# Editing a minibinder against a thioesterase domain

The target, a thioesterase domain-containing protein from Oceanospirillales: MQERISSREWLERTRTSGDVDAILALVPYAQRIGVSAMIEPQGRLYRLAPQQDNIGNVLLPALHGGVVAAFMETAASLELMLVARAVRLPKVIDFSIDYLRTANLVPTLARCTVLREGRRMANVQVCAWQDDATKPIAMARLHLLLAEPPDVDSDAIASHA

The starting design, a 71-residue minibinder: MLSKEELLEVVKKVFEKNADKIKEFIGSEKIEMEFEITSEDLIRIRVRGEGGLVYDFYMLEEAAREIVENN

Folding the sequences together gives this model.
């Protein structure tokens, strides 16, 4: 029988240990735009590094807002991979974001609230801010499908980063 | 000072110019975009992708105006 652990078992061990970087490696787009995460007493704090290579488009709200939207979508997916009752791989099917304030070229922070977790669907809210958490730059709500982890070698999942 | 319609047109041009990045972001090879002012203070950009995918971007008019005027 298999002597290696399954993708599900790897994910369960990884989320139990709190190895957020390992989970983050499963989301290649997030790594490209500079997303990281930290575990704090009140939960995960997600961070988007300022993006210099987007400067040509940062002058326009939709492009800078697009990077913020990608960040918040990534944060919601990571949150579910880390905290959902059952180990699942989320897939966004519905995404809505309100841009509330202009984002500056500084780090952006976010926190997630899992509003509902059903068997096959989850609803997550994400709040993003920069220097003042009471003055968000954006708020997002997502509906995500909760798919079973693939039945493959866990090393294969990590290498797809 | 841009009118509401002029502001929407600037937002539309930005999204259309960056359609390839938007396709990559939502994971759809084809997209359709709708642009409207849904209330006095909101601009909505709805991006529809393959498989029933919907991404809605709501931008406060004041926030959009500040961004356009500062660039």

The site centers on a target strand, Val92 to Tyr99, with loops and a helix bearing Ala69, Ala70 and Glu73 nearby. The binder's third strand pairs with the target strand through backbone hydrogen bonds, while binder Phe25 rests against that helix.

All structures here are computational predictions, and every outcome is calculated from the modelled interface rather than measured. Each variant edits the working design, meaning the best binder so far.

## 1. p.Tyr55Ser

Problem: What does p.Tyr55Ser do in the binder's third strand?

Solution: Predicted affinity is far lower. Tyr55 lies against target Glu73, Val92 and Phe95 and hydrogen-bonds to the glutamate. With serine, the binder cannot be placed reliably, probably because this short side chain neither fills the space nor reaches as far. Tyrosine stays.

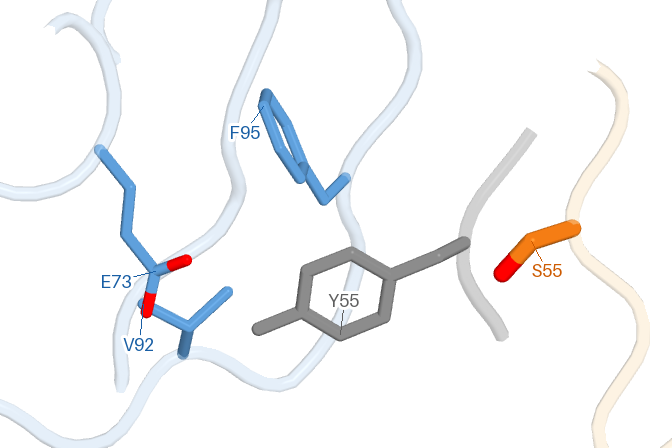
p.Tyr55Ser, with the old side chain gray, the new one orange, and target Glu73, Val92 and Phe95 blue. These views use one predicted model apiece and draw its polar contacts as dashes; the discussion ignores those that don't recur across predictions.

## 2. p.Leu60Val

Problem: How does p.Leu60Val fare in the loop after that strand?

Solution: It gives a better predicted binder and becomes the working design. Binder Leu60 rests on target Leu100, whereas valine only grazes target Tyr99 and Leu100. Binder Val14 also loses its packing against target Ala62. These lighter contacts do not explain the gain.

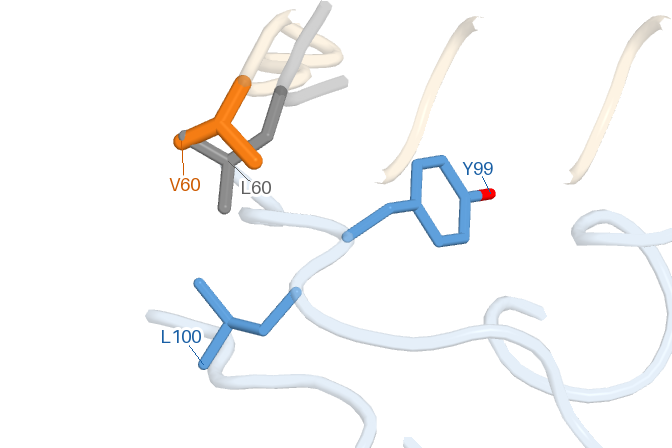
p.Leu60Val beside target Tyr99 and Leu100.

## 3. p.Asp56Leu

Problem: What happens when p.Asp56Leu removes a charge from the third strand?

Solution: The edit is expected to reduce affinity and is dropped. Asp56 sits against target Ser96, with backbone hydrogen bonds to target Phe95 and Ile97. The variant docks differently, its leucine just brushing target Glu73. A small polar side chain beside the serine may help keep the strands aligned.

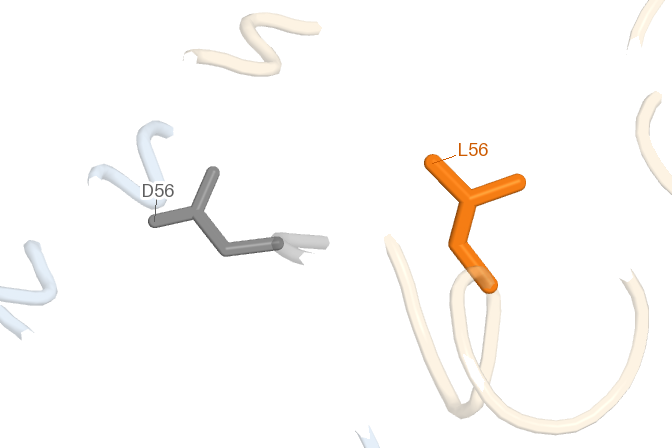
p.Asp56Leu, with the old binder superimposed on the new pose.

## 4. p.Met59Tyr

Problem: What comes of p.Met59Tyr at the end of the third strand?

Solution: This variant is predicted to bind more tightly, and Tyr59 joins the working design. Both side chains contact target Tyr99, but a rigid aromatic ring plausibly fits against it better than flexible methionine does.

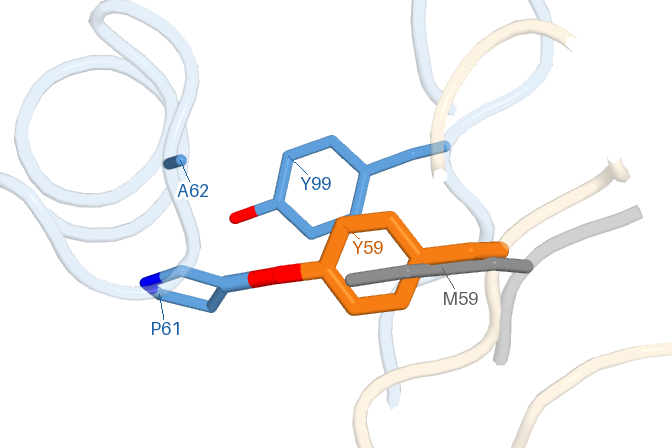
p.Met59Tyr with target Pro61, Ala62 and Tyr99.

## 5. p.Gly52Val

Problem: Does adding a side chain early in the third strand, through p.Gly52Val, matter?

Solution: Predicted affinity is about the same, so glycine remains. Either residue only skims target Ile93, suggesting that the added hydrophobic bulk finds little to cover.

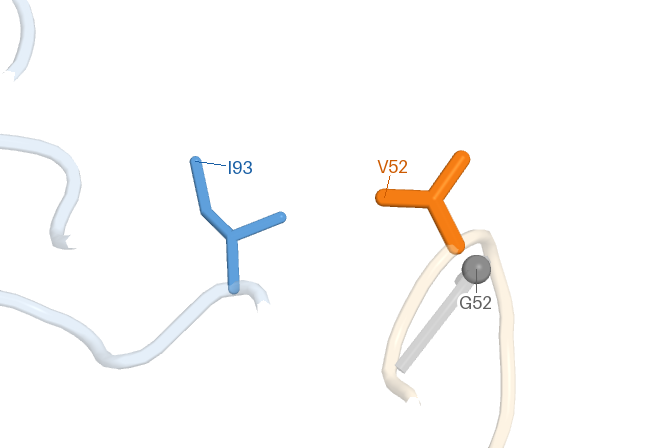
p.Gly52Val near target Ile93.

## 6. p.Phe57Asn + p.Glu62Leu

Problem: How does p.Phe57Asn + p.Glu62Leu, in the third strand and second helix respectively, turn out?

Solution: The pair is computed to be highly unfavorable and is discarded. Beforehand, Phe57 nestles against target Ile97 and Tyr99, and Glu62 grazes target Thr102. Afterward, no dependable binding arrangement emerges. Losing the hydrophobic ring is a likely cause, although neither edit is tested alone.

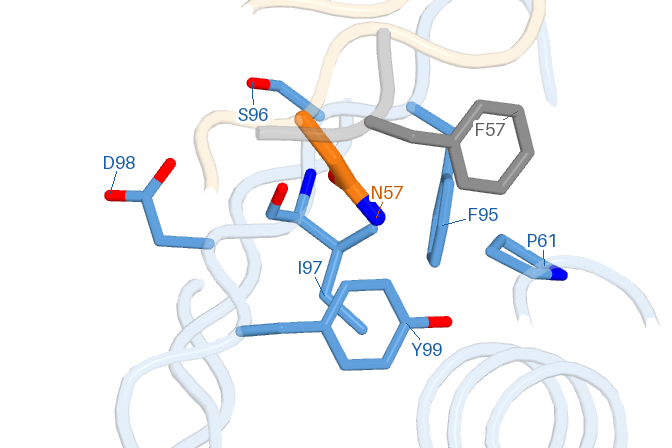
p.Phe57Asn overlaid on the earlier design's pose, with target Pro61 and Phe95 through Tyr99.

## 7. p.Lys21Thr

Problem: What is the effect of p.Lys21Thr in the first helix?

Solution: The edit is computed to be roughly neutral and is not kept. Lysine makes glancing contact with target Asn57, while threonine settles against target Leu59. This new loop contact apparently adds little overall.

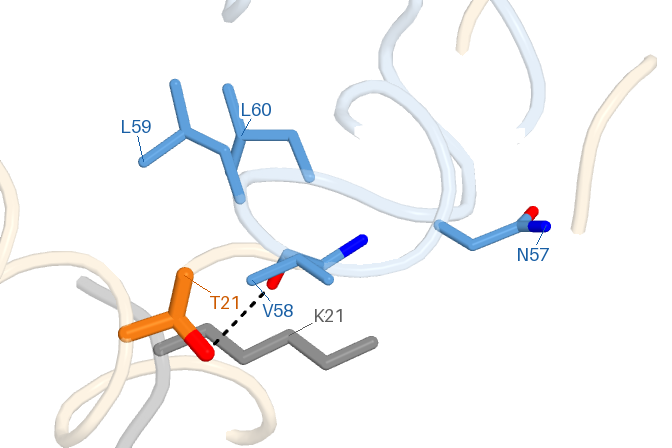
p.Lys21Thr alongside target Asn57, Val58, Leu59 and Leu60.

## 8. p.Ala19Lys + p.Tyr59Met

Problem: What follows from p.Ala19Lys + p.Tyr59Met, which adds a charge to the first helix and restores the strand's methionine?

Solution: The result is a poorer predicted binder, so neither edit is adopted. Position 19 has no consistent target contact with either residue. Met59 still meets target Tyr99, but binder Ala63 no longer does. Given variant 4, losing the ring at 59 is the likelier cause.

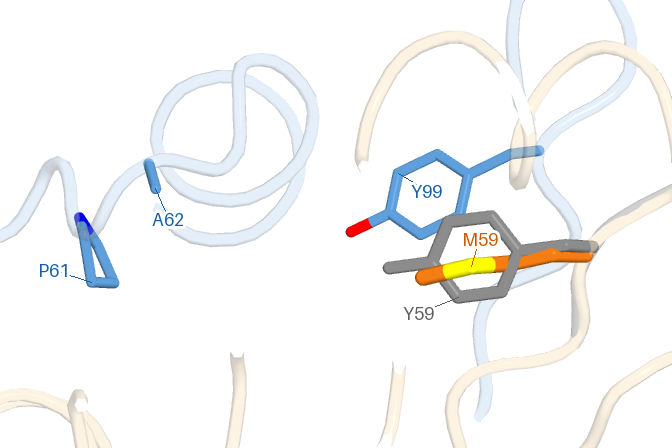
p.Tyr59Met with target Pro61, Ala62 and Tyr99.

## 9. p.Val54Lys + p.Tyr58Asn

Problem: How does the third strand respond to p.Val54Lys + p.Tyr58Asn?

Solution: Predicted affinity is higher, and both edits enter the working design. Backbone pairing persists at both positions, and Lys54 adds a salt bridge to target Asp94. Asn58 lies against target Asp98 as tyrosine does, but adds hydrogen bonds to the target's Ser96, Asp98 and Ile97 backbone. Both seem to suit this polar face of the target strand, though their contributions cannot be separated.

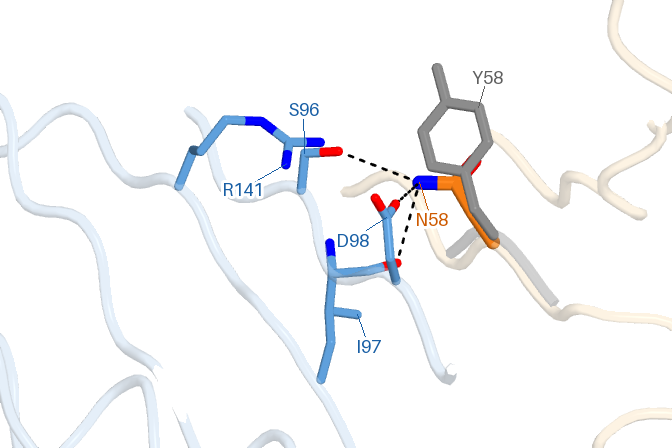
p.Tyr58Asn with target Ser96, Ile97, Asp98 and Arg141.

## 10. p.Asn58Leu

Problem: What if p.Asn58Leu puts a similarly sized hydrophobic residue at this strand position?

Solution: The variant is predicted to bind far more weakly, so Asn58 stays. Leucine preserves the backbone pairing and the contact with target Asp98, but loses asparagine's additional hydrogen bonds. It probably covers polar groups without offering them a partner.

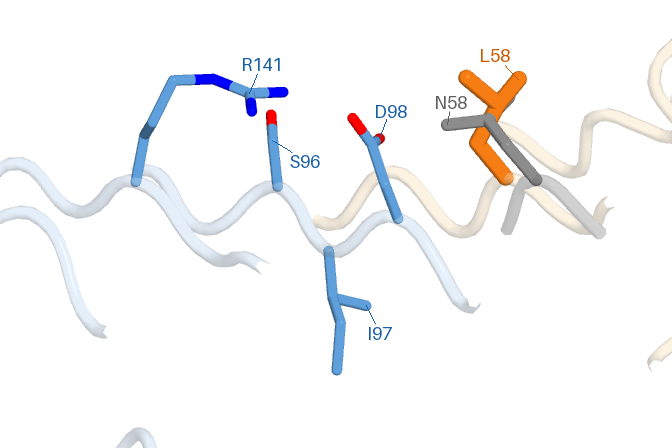
p.Asn58Leu facing target Ser96, Ile97, Asp98 and Arg141.

## 11. p.Glu62Gln

Problem: What does p.Glu62Gln change by removing a charge from the second helix?

Solution: Expected affinity hardly moves, and glutamate is retained. In the working design, Glu62 leans on target Thr102. Glutamine touches it only lightly, while binder Glu66 gains a hydrogen bond to that threonine, perhaps compensating.

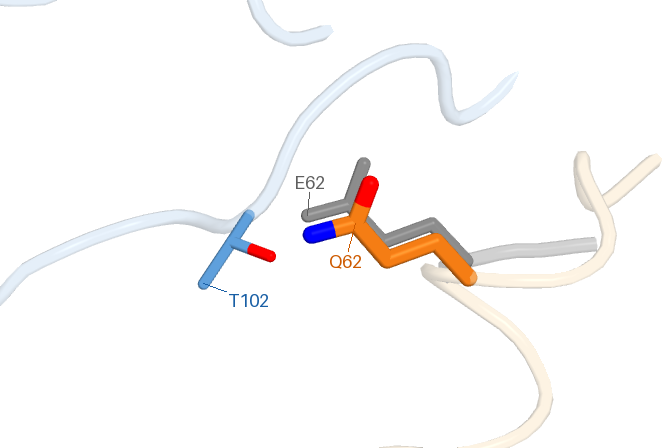
p.Glu62Gln next to target Thr102.

## 12. p.Val14Tyr + p.Phe25Trp

Problem: How do the larger first-helix side chains of p.Val14Tyr + p.Phe25Trp fare?

Solution: Together they are expected to reduce affinity and are set aside. Val14 grazes target Pro61 and Ala62, whereas tyrosine presses on target Ala62 and Leu63 and hydrogen-bonds to the alanine's backbone. Trp25 keeps phenylalanine's contacts with target Leu60 and Ala69, but trades target Ala70 for Glu73, to which it hydrogen-bonds. Binder Lys54 also gains packing against target Asp94. The added contacts do not explain the decline, though crowding is possible.

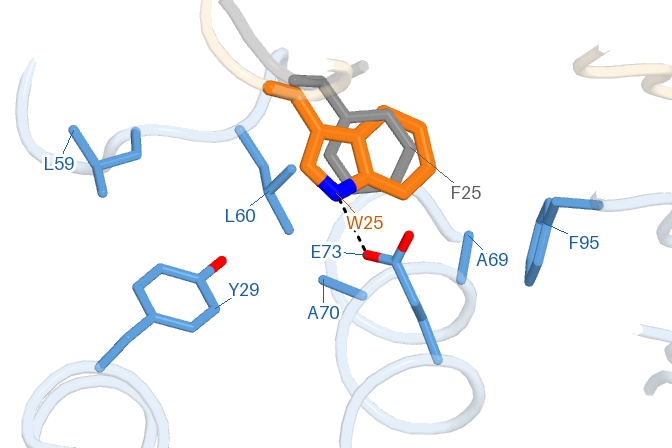
p.Phe25Trp among target residues including Leu60, Ala69, Ala70 and Glu73.

## 13. p.Glu66Val

Problem: What does p.Glu66Val do farther along the second helix?

Solution: Predicted binding is essentially unchanged, so Glu66 remains. Valine keeps the contacts with target His64 and Thr102 but loses the hydrogen bond to the histidine, while binder Lys54 settles against target Asp94. The lost bond may be worth little, or be offset.

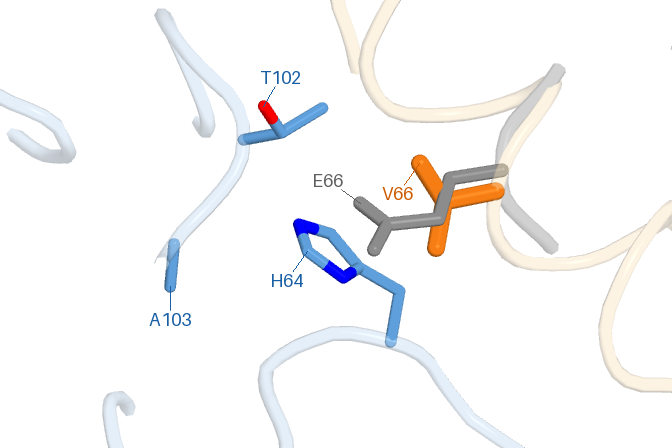
p.Glu66Val with target His64, Thr102 and Ala103.

## 14. p.Lys54Arg

Problem: Does exchanging positive side chains in the third strand, through p.Lys54Arg, matter?

Solution: The variant is a comparable predicted binder, and lysine stays. Arginine retains the backbone bonds to target Ile93 and Phe95 and the salt bridge to target Asp94, adding packing against the aspartate. Either positive group appears to serve.

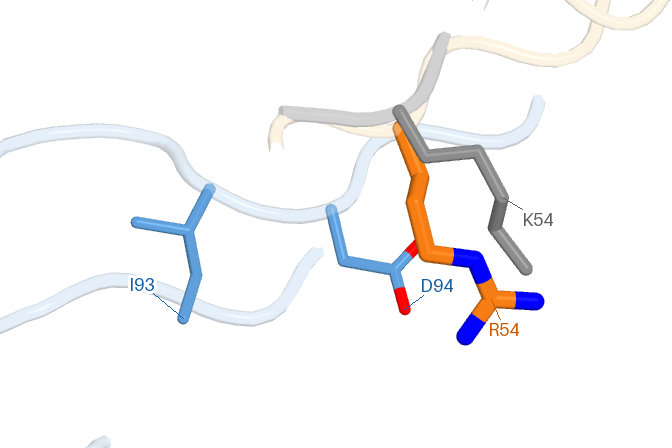
p.Lys54Arg beside target Ile93 and Asp94.

## 15. p.Tyr59Phe

Problem: What happens when p.Tyr59Phe removes a hydroxyl at the strand's end?

Solution: Computed affinity stays about level, and tyrosine is kept. Both rings rest against target Tyr99, and binder Lys54 gains packing with target Asp94. The advantage over methionine therefore seems to come from the ring itself.

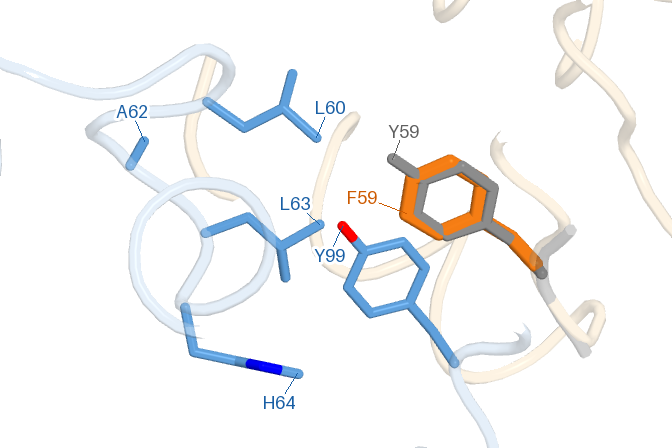
p.Tyr59Phe with target Leu60, Ala62, Leu63, His64 and Tyr99.

## 16. p.Glu62Arg

Problem: How does the charge reversal p.Glu62Arg play out in the second helix?

Solution: It is predicted to make little difference and is not adopted. Glutamate's contact with target Thr102 disappears, and arginine finds no lasting partner. This tolerance suggests that losing Phe57 drives the outcome of variant 6.

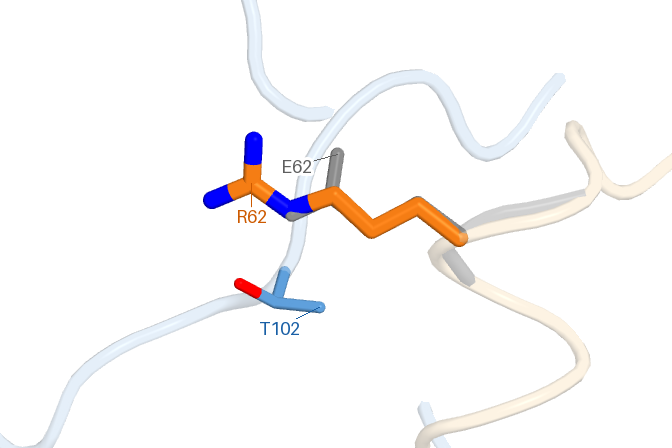
p.Glu62Arg with target Thr102.

## What the target wants

The best design overall carries p.Val54Lys + p.Tyr58Asn + p.Met59Tyr + p.Leu60Val. It is a far better predicted binder than the start, with a confidently modelled interface.

Its sequence: MLSKEELLEVVKKVFEKNADKIKEFIGSEKIEMEFEITSEDLIRIRVRGEGGLKYDFNYVEEAAREIVENN

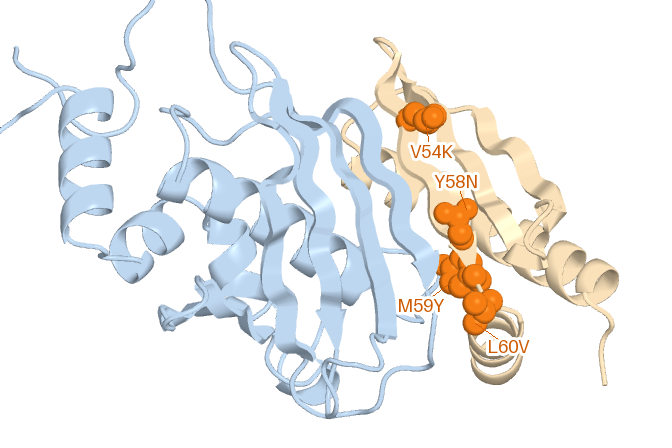
The final complex, with the target pale blue, the binder pale orange, and side chains that differ from the start as orange spheres.

The predictions favor a binder whose residues 54 to 60 pair with the target strand and match the chemistry of both its faces. On the polar face, they favor lysine or arginine at 54 for target Asp94, aspartate at 56 beside target Ser96, and asparagine at 58 to hydrogen-bond with target Ser96 and Asp98.

On the other face they favor aromatic rings: Tyr55 against target Glu73, Val92 and Phe95, probably Phe57 against target Ile97 and Tyr99, and tyrosine or phenylalanine at 59, also against target Tyr99. Valine is preferred to leucine at binder position 60, while positions 21, 52, 62 and 66 tolerate the single edits tried.

The predictions argue against leucine at 56 or 58, giving up the strand's rings at 55, 57 or 59, and enlarging positions 14 and 25 together.